# Design review: a nanobody against a DUF6894 domain-containing protein

The starting design is a 114-residue nanobody that sits, mainly through CDR2, against a DUF6894 domain-containing protein from Sphingomonadaceae.

Target sequence: MALYYFHLHECGQALEDLEGVECASLDEALEIARANARDVMIGELRQGKLCFNWSISVADASAQEVARLRFRDAVTIT

Starting nanobody: QVQLVETGGGLVQPGGSLRLSCTASGFTVSDYMMTWYRQAPGKQRELVAVIWRVGSHTNYTDSVRGRFTISRDNTKNMVYLQMNSLKPEDTAVYYCNVFGTDSWGQGTQVTVSS

Predicted structure:
């Protein structure tokens, strides 16, 4: 188990994760990040909008960014 | 019929603390991304804190980080906002909400004044 932090970045703003989440692997952390991105997009769509400039920075306990998920990469557009 | 009722607001001196409560009915708070917003007079409603559905982690806007804590109690179907080290700038009506919905309660007034 390792502690991962999920920092939400939007068009000129950032929301920092101060508590973190214990995950068994980076793969589990990335699954959480995808679900979080989709939850934000669902909320935006309820308001008739969608901004693809959002991203989630996944950092480890050393504050090192180990992955970055763009919201457009959490969905398939067809 | 989704309802959200905010309580716990009041008048407090700078440096004080308040705990806001949000009672949810008609849905289960753990199934949603839950939020606290605030609106000061003459200003737009602004997002303050988020508790995420997946992972149950939390995010905060810069102006409240380190002072406010969002949490939830799934057995009581409630969401909380613990506010410490309150400043006059925190004066506002506070609302809890399901992110992305227009189902707003009446809110609870927080006034920080000497």

Numbering is sequential along each chain rather than by an antibody scheme, and residues belong to the binder unless assigned to the target. All structures and binding effects are computed estimates that await experimental confirmation.

In CDR2, W52 lies against target L8, N36 and V40, V54 meets target I32 and A35, and R53 forms a salt bridge with target D39 on the same helical stretch. H57, T58 and N59 engage the target's strands and adjoining loop. M33 in CDR1 and F99 in CDR3 both touch target V40, while framework R65 pairs with target E16.

## Trial 1: M33L+R53S+T101S

Predicted affinity following M33L+R53S+T101S falls sharply relative to the starting design. No reliable pose emerges. Serine cannot reproduce the salt bridge from R53 to target D39, a plausible cause, although the contact of M33 with target V40 is altered too.

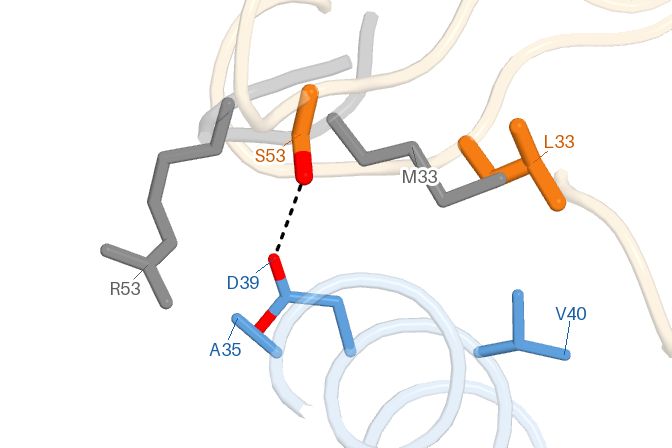
M33L and R53S near target A35, D39 and V40, with old side chains in gray, new ones in orange and target residues in blue. The close-ups each come from a single predicted structure, whose polar contacts are dashed; the text follows the consensus of the predictions, so the two can differ.

## Trial 2: R53K+N59G+F99I

R53K+N59G+F99I weakens predicted binding, and the binder's placement becomes uncertain. Lysine keeps the positive charge, but glycine removes the side chain of N59, which hydrogen-bonds to the backbone of target F6 and L15. Isoleucine also replaces the ring beside target V40 and G43, so the blame cannot be assigned.

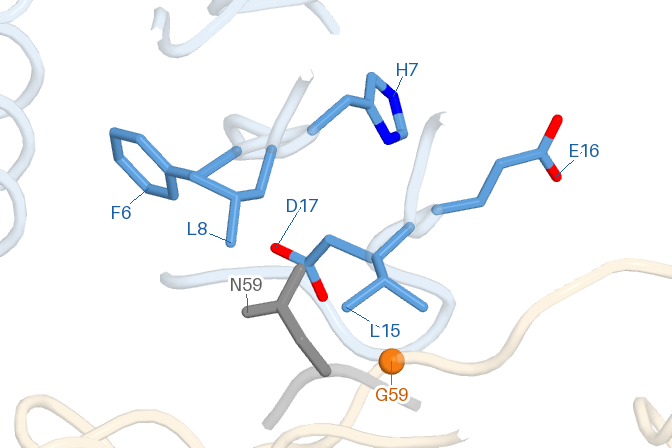
N59G beside target F6, L15, E16 and D17.

## Trial 3: W52F+R53A+V54P

Summary for W52F+R53A+V54P: a predicted setback. The complex has no dependable pose. These adjacent CDR2 substitutions shrink the ring against target L8, N36 and V40, remove the charge facing target D39 and constrain the backbone beside target I32. Any of them could contribute.

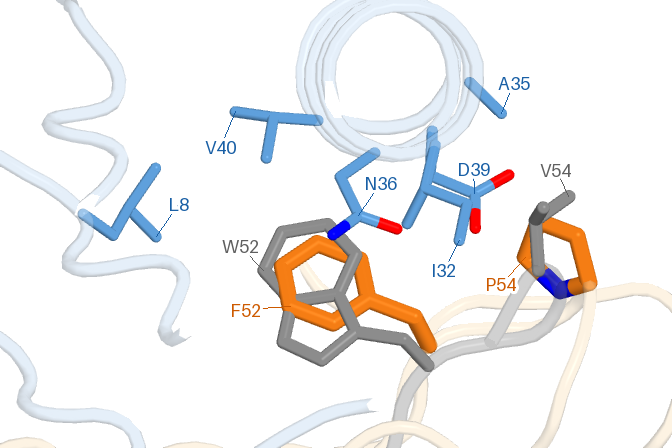
W52F and V54P near target L8, I32, A35, N36 and V40.

## Trial 4: T101W

Modelled affinity following T101W stays about level with the running best, and the substitution is not kept. In CDR3, T101 only grazes target R46, whereas tryptophan hydrogen-bonds to the backbone of target G43 and rests on target Q47. Lost packing by T58 and F99 may offset these gains.

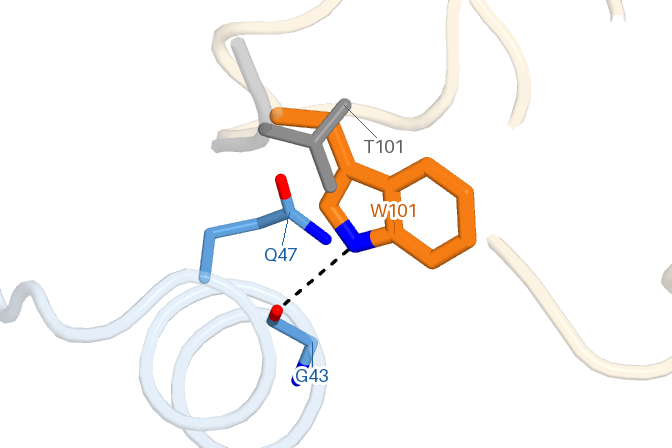
T101W beside target G43 and Q47, with the old binder laid onto the new pose.

## Trial 5: R53A

R53A greatly weakens predicted binding. This substitution alone leaves the binder without a credible pose, which suggests that the salt bridge to target D39 anchors the starting design. Losing that bridge could also be enough to explain trials 1 and 3.

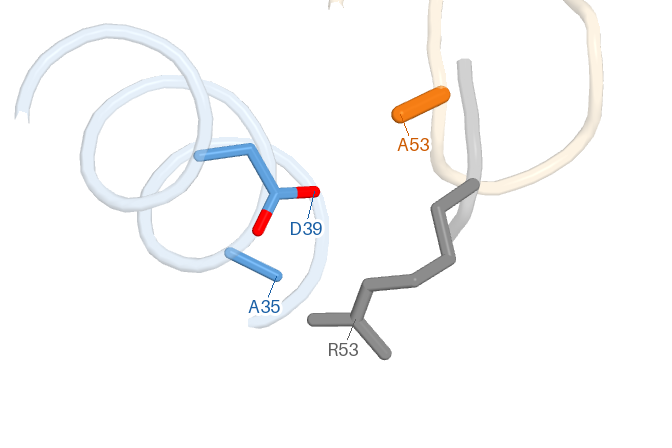
R53A opposite target A35 and D39.

## Trial 6: W52L+G55F+T58H

Summary for W52L+G55F+T58H: a neutral change in predicted binding, so the starting design stays. Leucine scarcely reaches target L8, N36 and V40, but F55 gains a contact with target I32, and H58 retains a hydrogen bond to target E19. New hydrophobic packing may compensate for the missing tryptophan.

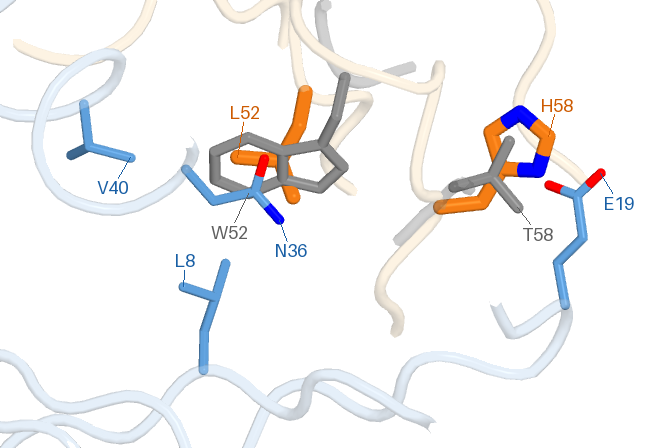
T58H and W52L with target L8, E19, N36 and V40.

## Trial 7: Y32R+T58S+S103P

Computed affinity increases following Y32R+T58S+S103P, making this the running best. S58 keeps the hydrogen bond to target E19 and adds one through its own backbone. F99 leaves target G43 for target L8 and W54, hydrophobic partners that suit its ring.

R32 in CDR1 comes near the like charge of target R46, and P103 in CDR3 makes no lasting contact. The gain may therefore be partly indirect, and no single substitution can claim it.

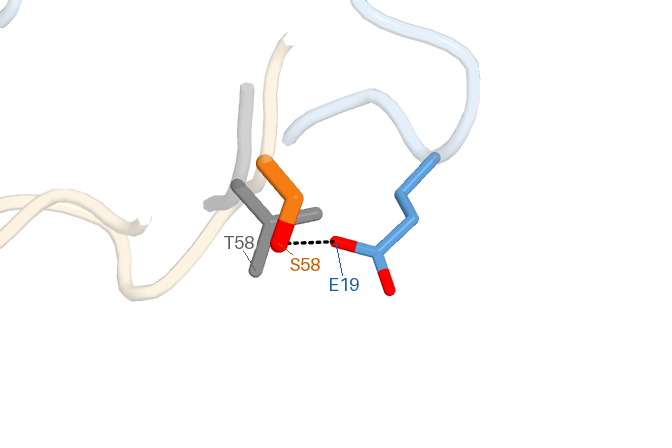
T58S next to target E19.

## Trial 8: V54R+H57Q+T101R

V54R+H57Q+T101R severely weakens modelled binding, leaving no trustworthy pose. A long, charged arginine probably fits poorly where valine meets the nonpolar target I32 and A35. However, H57 also loses its ring against target F6, D17 and V21, and position 101 grows beside target G43 and Q47.

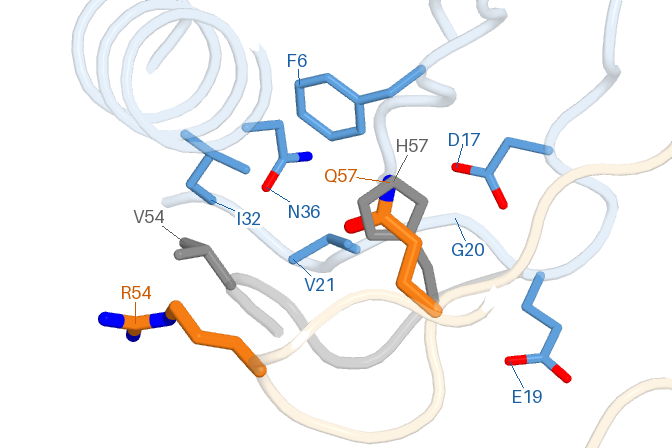
H57Q and V54R near target F6, D17, V21, I32 and N36.

## Trial 9: W52V

Summary for W52V: a setback in predicted affinity. Tryptophan spans target L8, N36 and V40, but valine reaches only N36 among them. F99 also loses target L8 and W54, suggesting that the large ring both bridges strand and helix and helps seat CDR3.

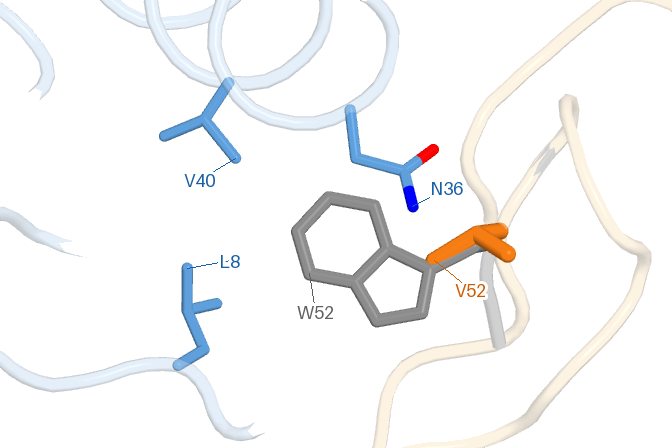
W52V facing target L8, N36 and V40.

## Trial 10: W52F+S58E

Against the running best, expected affinity decreases following W52F+S58E. Phenylalanine, like valine, retains only target N36, so an aromatic ring alone does not seem to reproduce tryptophan's reach. E58 replaces hydrogen bonding to target E19 with a nearby like charge. Both substitutions plausibly carry a cost.

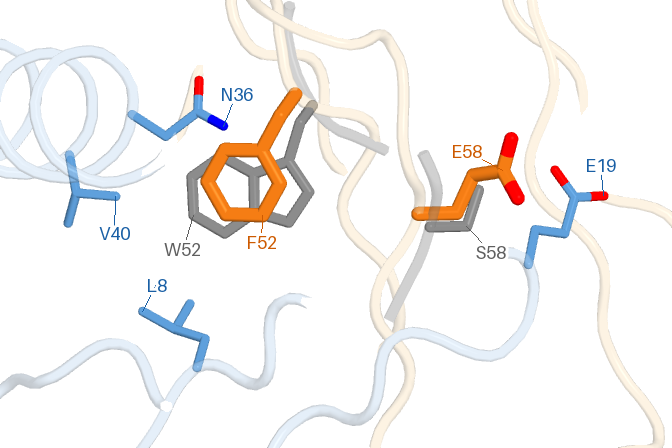
S58E and W52F with target L8, E19, N36 and V40.

## Trial 11: H57L+N59F+F99E

H57L+N59F+F99E is predicted to weaken binding greatly, and the binder cannot be placed with confidence. Phenylalanine lacks the amide that suits N59 to the target backbone, while glutamate puts a charge where F99 meets hydrophobic target L8, V40 and W54. These likely mismatches cannot be separated from the loss of the H57 ring.

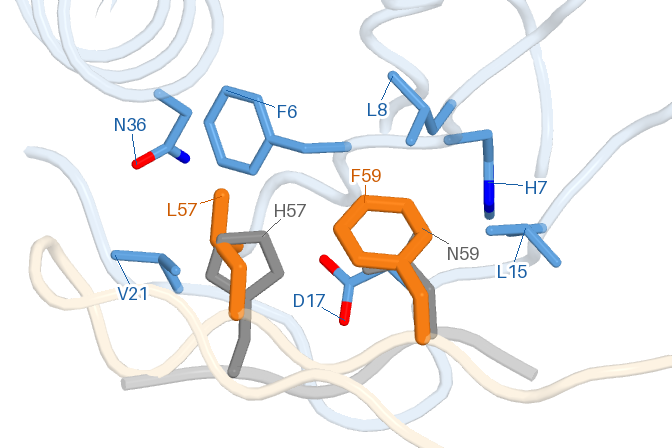
N59F and H57L near target F6, L8, L15, D17 and V21.

## Trial 12: M33S

Summary for M33S: a large predicted improvement, carried forward into the running best. This CDR1 position gives up its packing against target V40, and serine merely brushes target N36. T101 shifts from target G43 to E44, and S58 loses a hydrogen bond to target E19.

The contacts do not explain so large a gain. One possibility is that a smaller side chain lets the neighboring loops settle more comfortably.

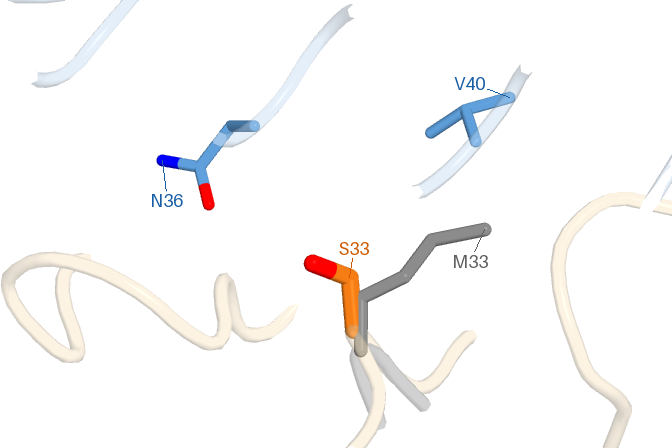
M33S near target N36 and V40.

## Trial 13: R53G+S58A+D102S

Predicted affinity following R53G+S58A+D102S drops below that of the running best. Position 53 loses its salt bridge to target D39, and position 102 in CDR3 loses its backbone hydrogen bond to target Q47. Position 58 remains marginal. Unlike in trial 5, a pose survives, perhaps because R32 now pairs with target D39.

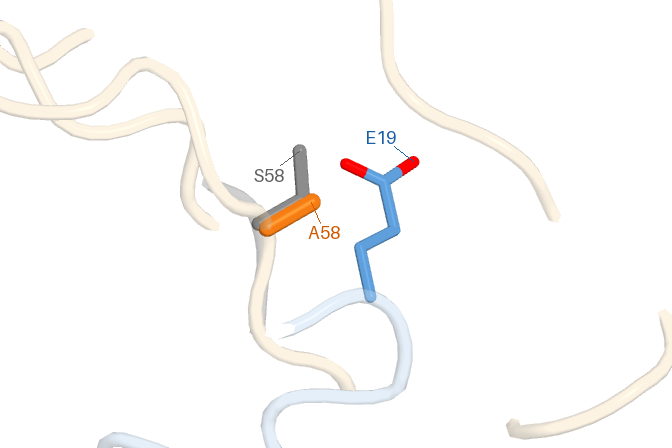
S58A beside target E19.

## Trial 14: D31T+S56G

D31T+S56G strengthens modelled binding, and both substitutions join the running best. Neither T31 in CDR1 nor G56 in CDR2 holds a steady contact, and the old S56 only skims target E19. Framework D62 even approaches the like-charged target E16, so the contacts offer no explanation. Glycine may ease the CDR2 turn, or removing an aspartate may suit this acidic target.

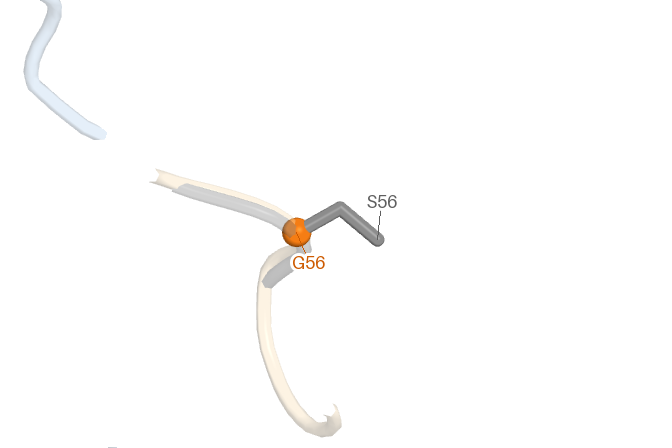
S56G, with no target residue close enough to be drawn.

## Trial 15: R53K+S58T

Summary for R53K+S58T: a neutral change in computed affinity, and neither is kept. Lysine preserves the salt bridge to target D39, R32 joins it, and T58 hydrogen-bonds to target E19. In this setting, positive charge at position 53 appears to matter more than arginine's particular shape.

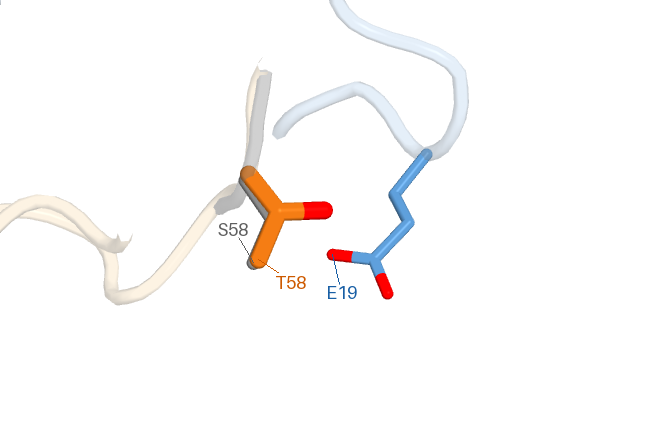
S58T beside target E19.

## Trial 16: H57T+F99M+D102H

Expected affinity following H57T+F99M+D102H falls far below that of the running best. T57 gains hydrogen bonds to target D17 and G20 but loses target F6. M99 keeps target V40 but loses target L8 and W54, while H102 still engages target Q47. The new polar contacts apparently cannot replace the packing of the lost rings.

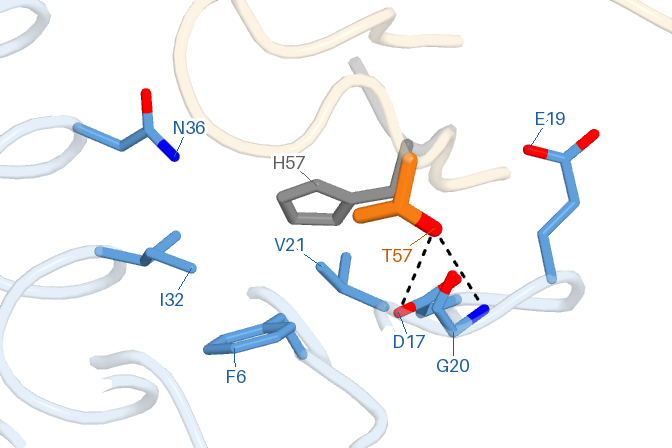
H57T among target F6, D17, G20 and V21.

## Trial 17: V50I+N59E+F99L

V50I+N59E+F99L sharply weakens predicted binding. Position 50 in CDR2 stays peripheral. E59 trades hydrogen bonds to the backbone of target F6 and L15 for one to target L8, and brings negative charge beside target E16 and D17. L99 contacts target D39 and V40 but misses target L8 and W54. The changes at 59 and 99 are the likelier causes.

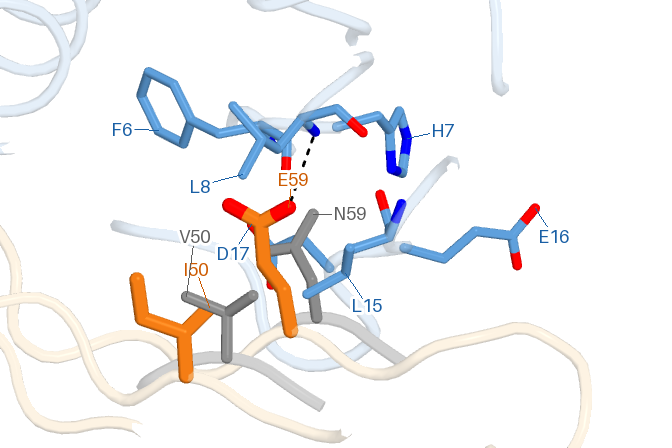
N59E and V50I near target F6, L8, L15, E16 and D17.

## Trial 18: T101S

Summary for T101S: a predicted setback. Threonine nestles against target E44 and Q47, whereas serine hardly reaches the latter, and F99 loses target L8. The two side chains differ by a methyl group, which seems to help hold CDR3 against the target helix.

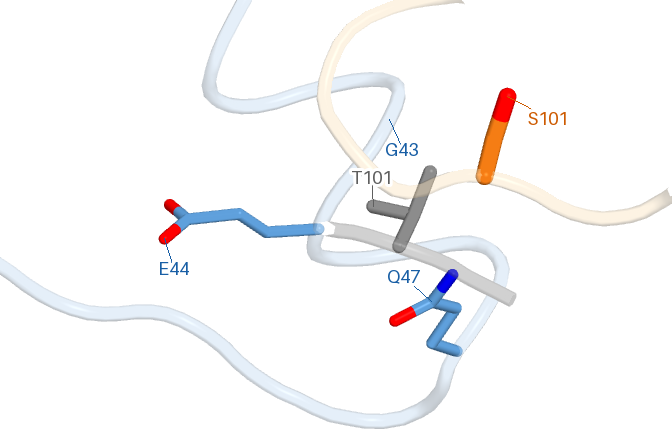
T101S beside target G43, E44 and Q47.

## The final design: D31T+Y32R+M33S+S56G+T58S+S103P

The best design overall is that of trial 14, which also carries the substitutions of trials 7 and 12. It is predicted to bind far better than the start, and its interface is modelled with confidence.

Final sequence: QVQLVETGGGLVQPGGSLRLSCTASGFTVSTRSMTWYRQAPGKQRELVAVIWRVGGHSNYTDSVRGRFTISRDNTKNMVYLQMNSLKPEDTAVYYCNVFGTDPWGQGTQVTVSS

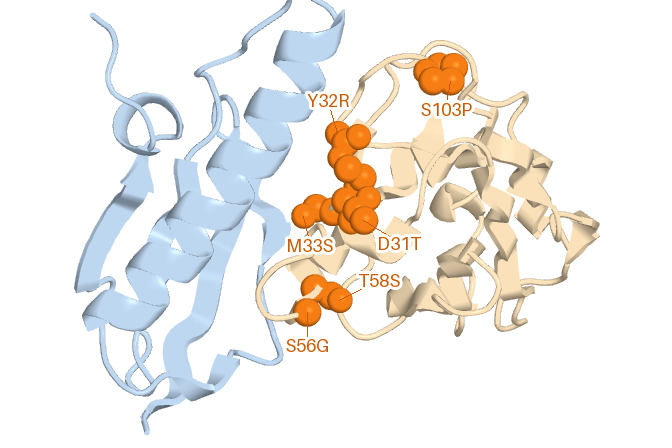
The whole final complex, with the target in pale blue, the binder in pale orange and side chains that differ from the start as orange spheres.

## What this target wants from a binder

The predictions favor keeping the central contacts and refining their surroundings. W52 spans target L8, N36 and V40, and a positive side chain at 53 pairs with target D39. T101 fits target E44 and Q47 better than serine does. Single substitutions support the importance of all three positions, as well as the preference for a small serine over methionine at 33.

Evidence from combined substitutions favors nonpolar V54 against target I32 and A35, the H57 ring against target F6, the neutral N59 amide along the target backbone, and aromatic F99 against target L8, V40 and W54. Framework L47, Y60, T61 and R65 extend the interface along target L15 to L18, but remain untested. Serine and threonine both appear acceptable at 58, while T31, R32, G56 and P103 are supported only as members of groups.

The predictions disfavor removing the charge at 53, shrinking W52 without compensating packing, replacing the rings at 57 and 99, and placing acidic side chains at 58 or 59 beside target E16, D17 and E19.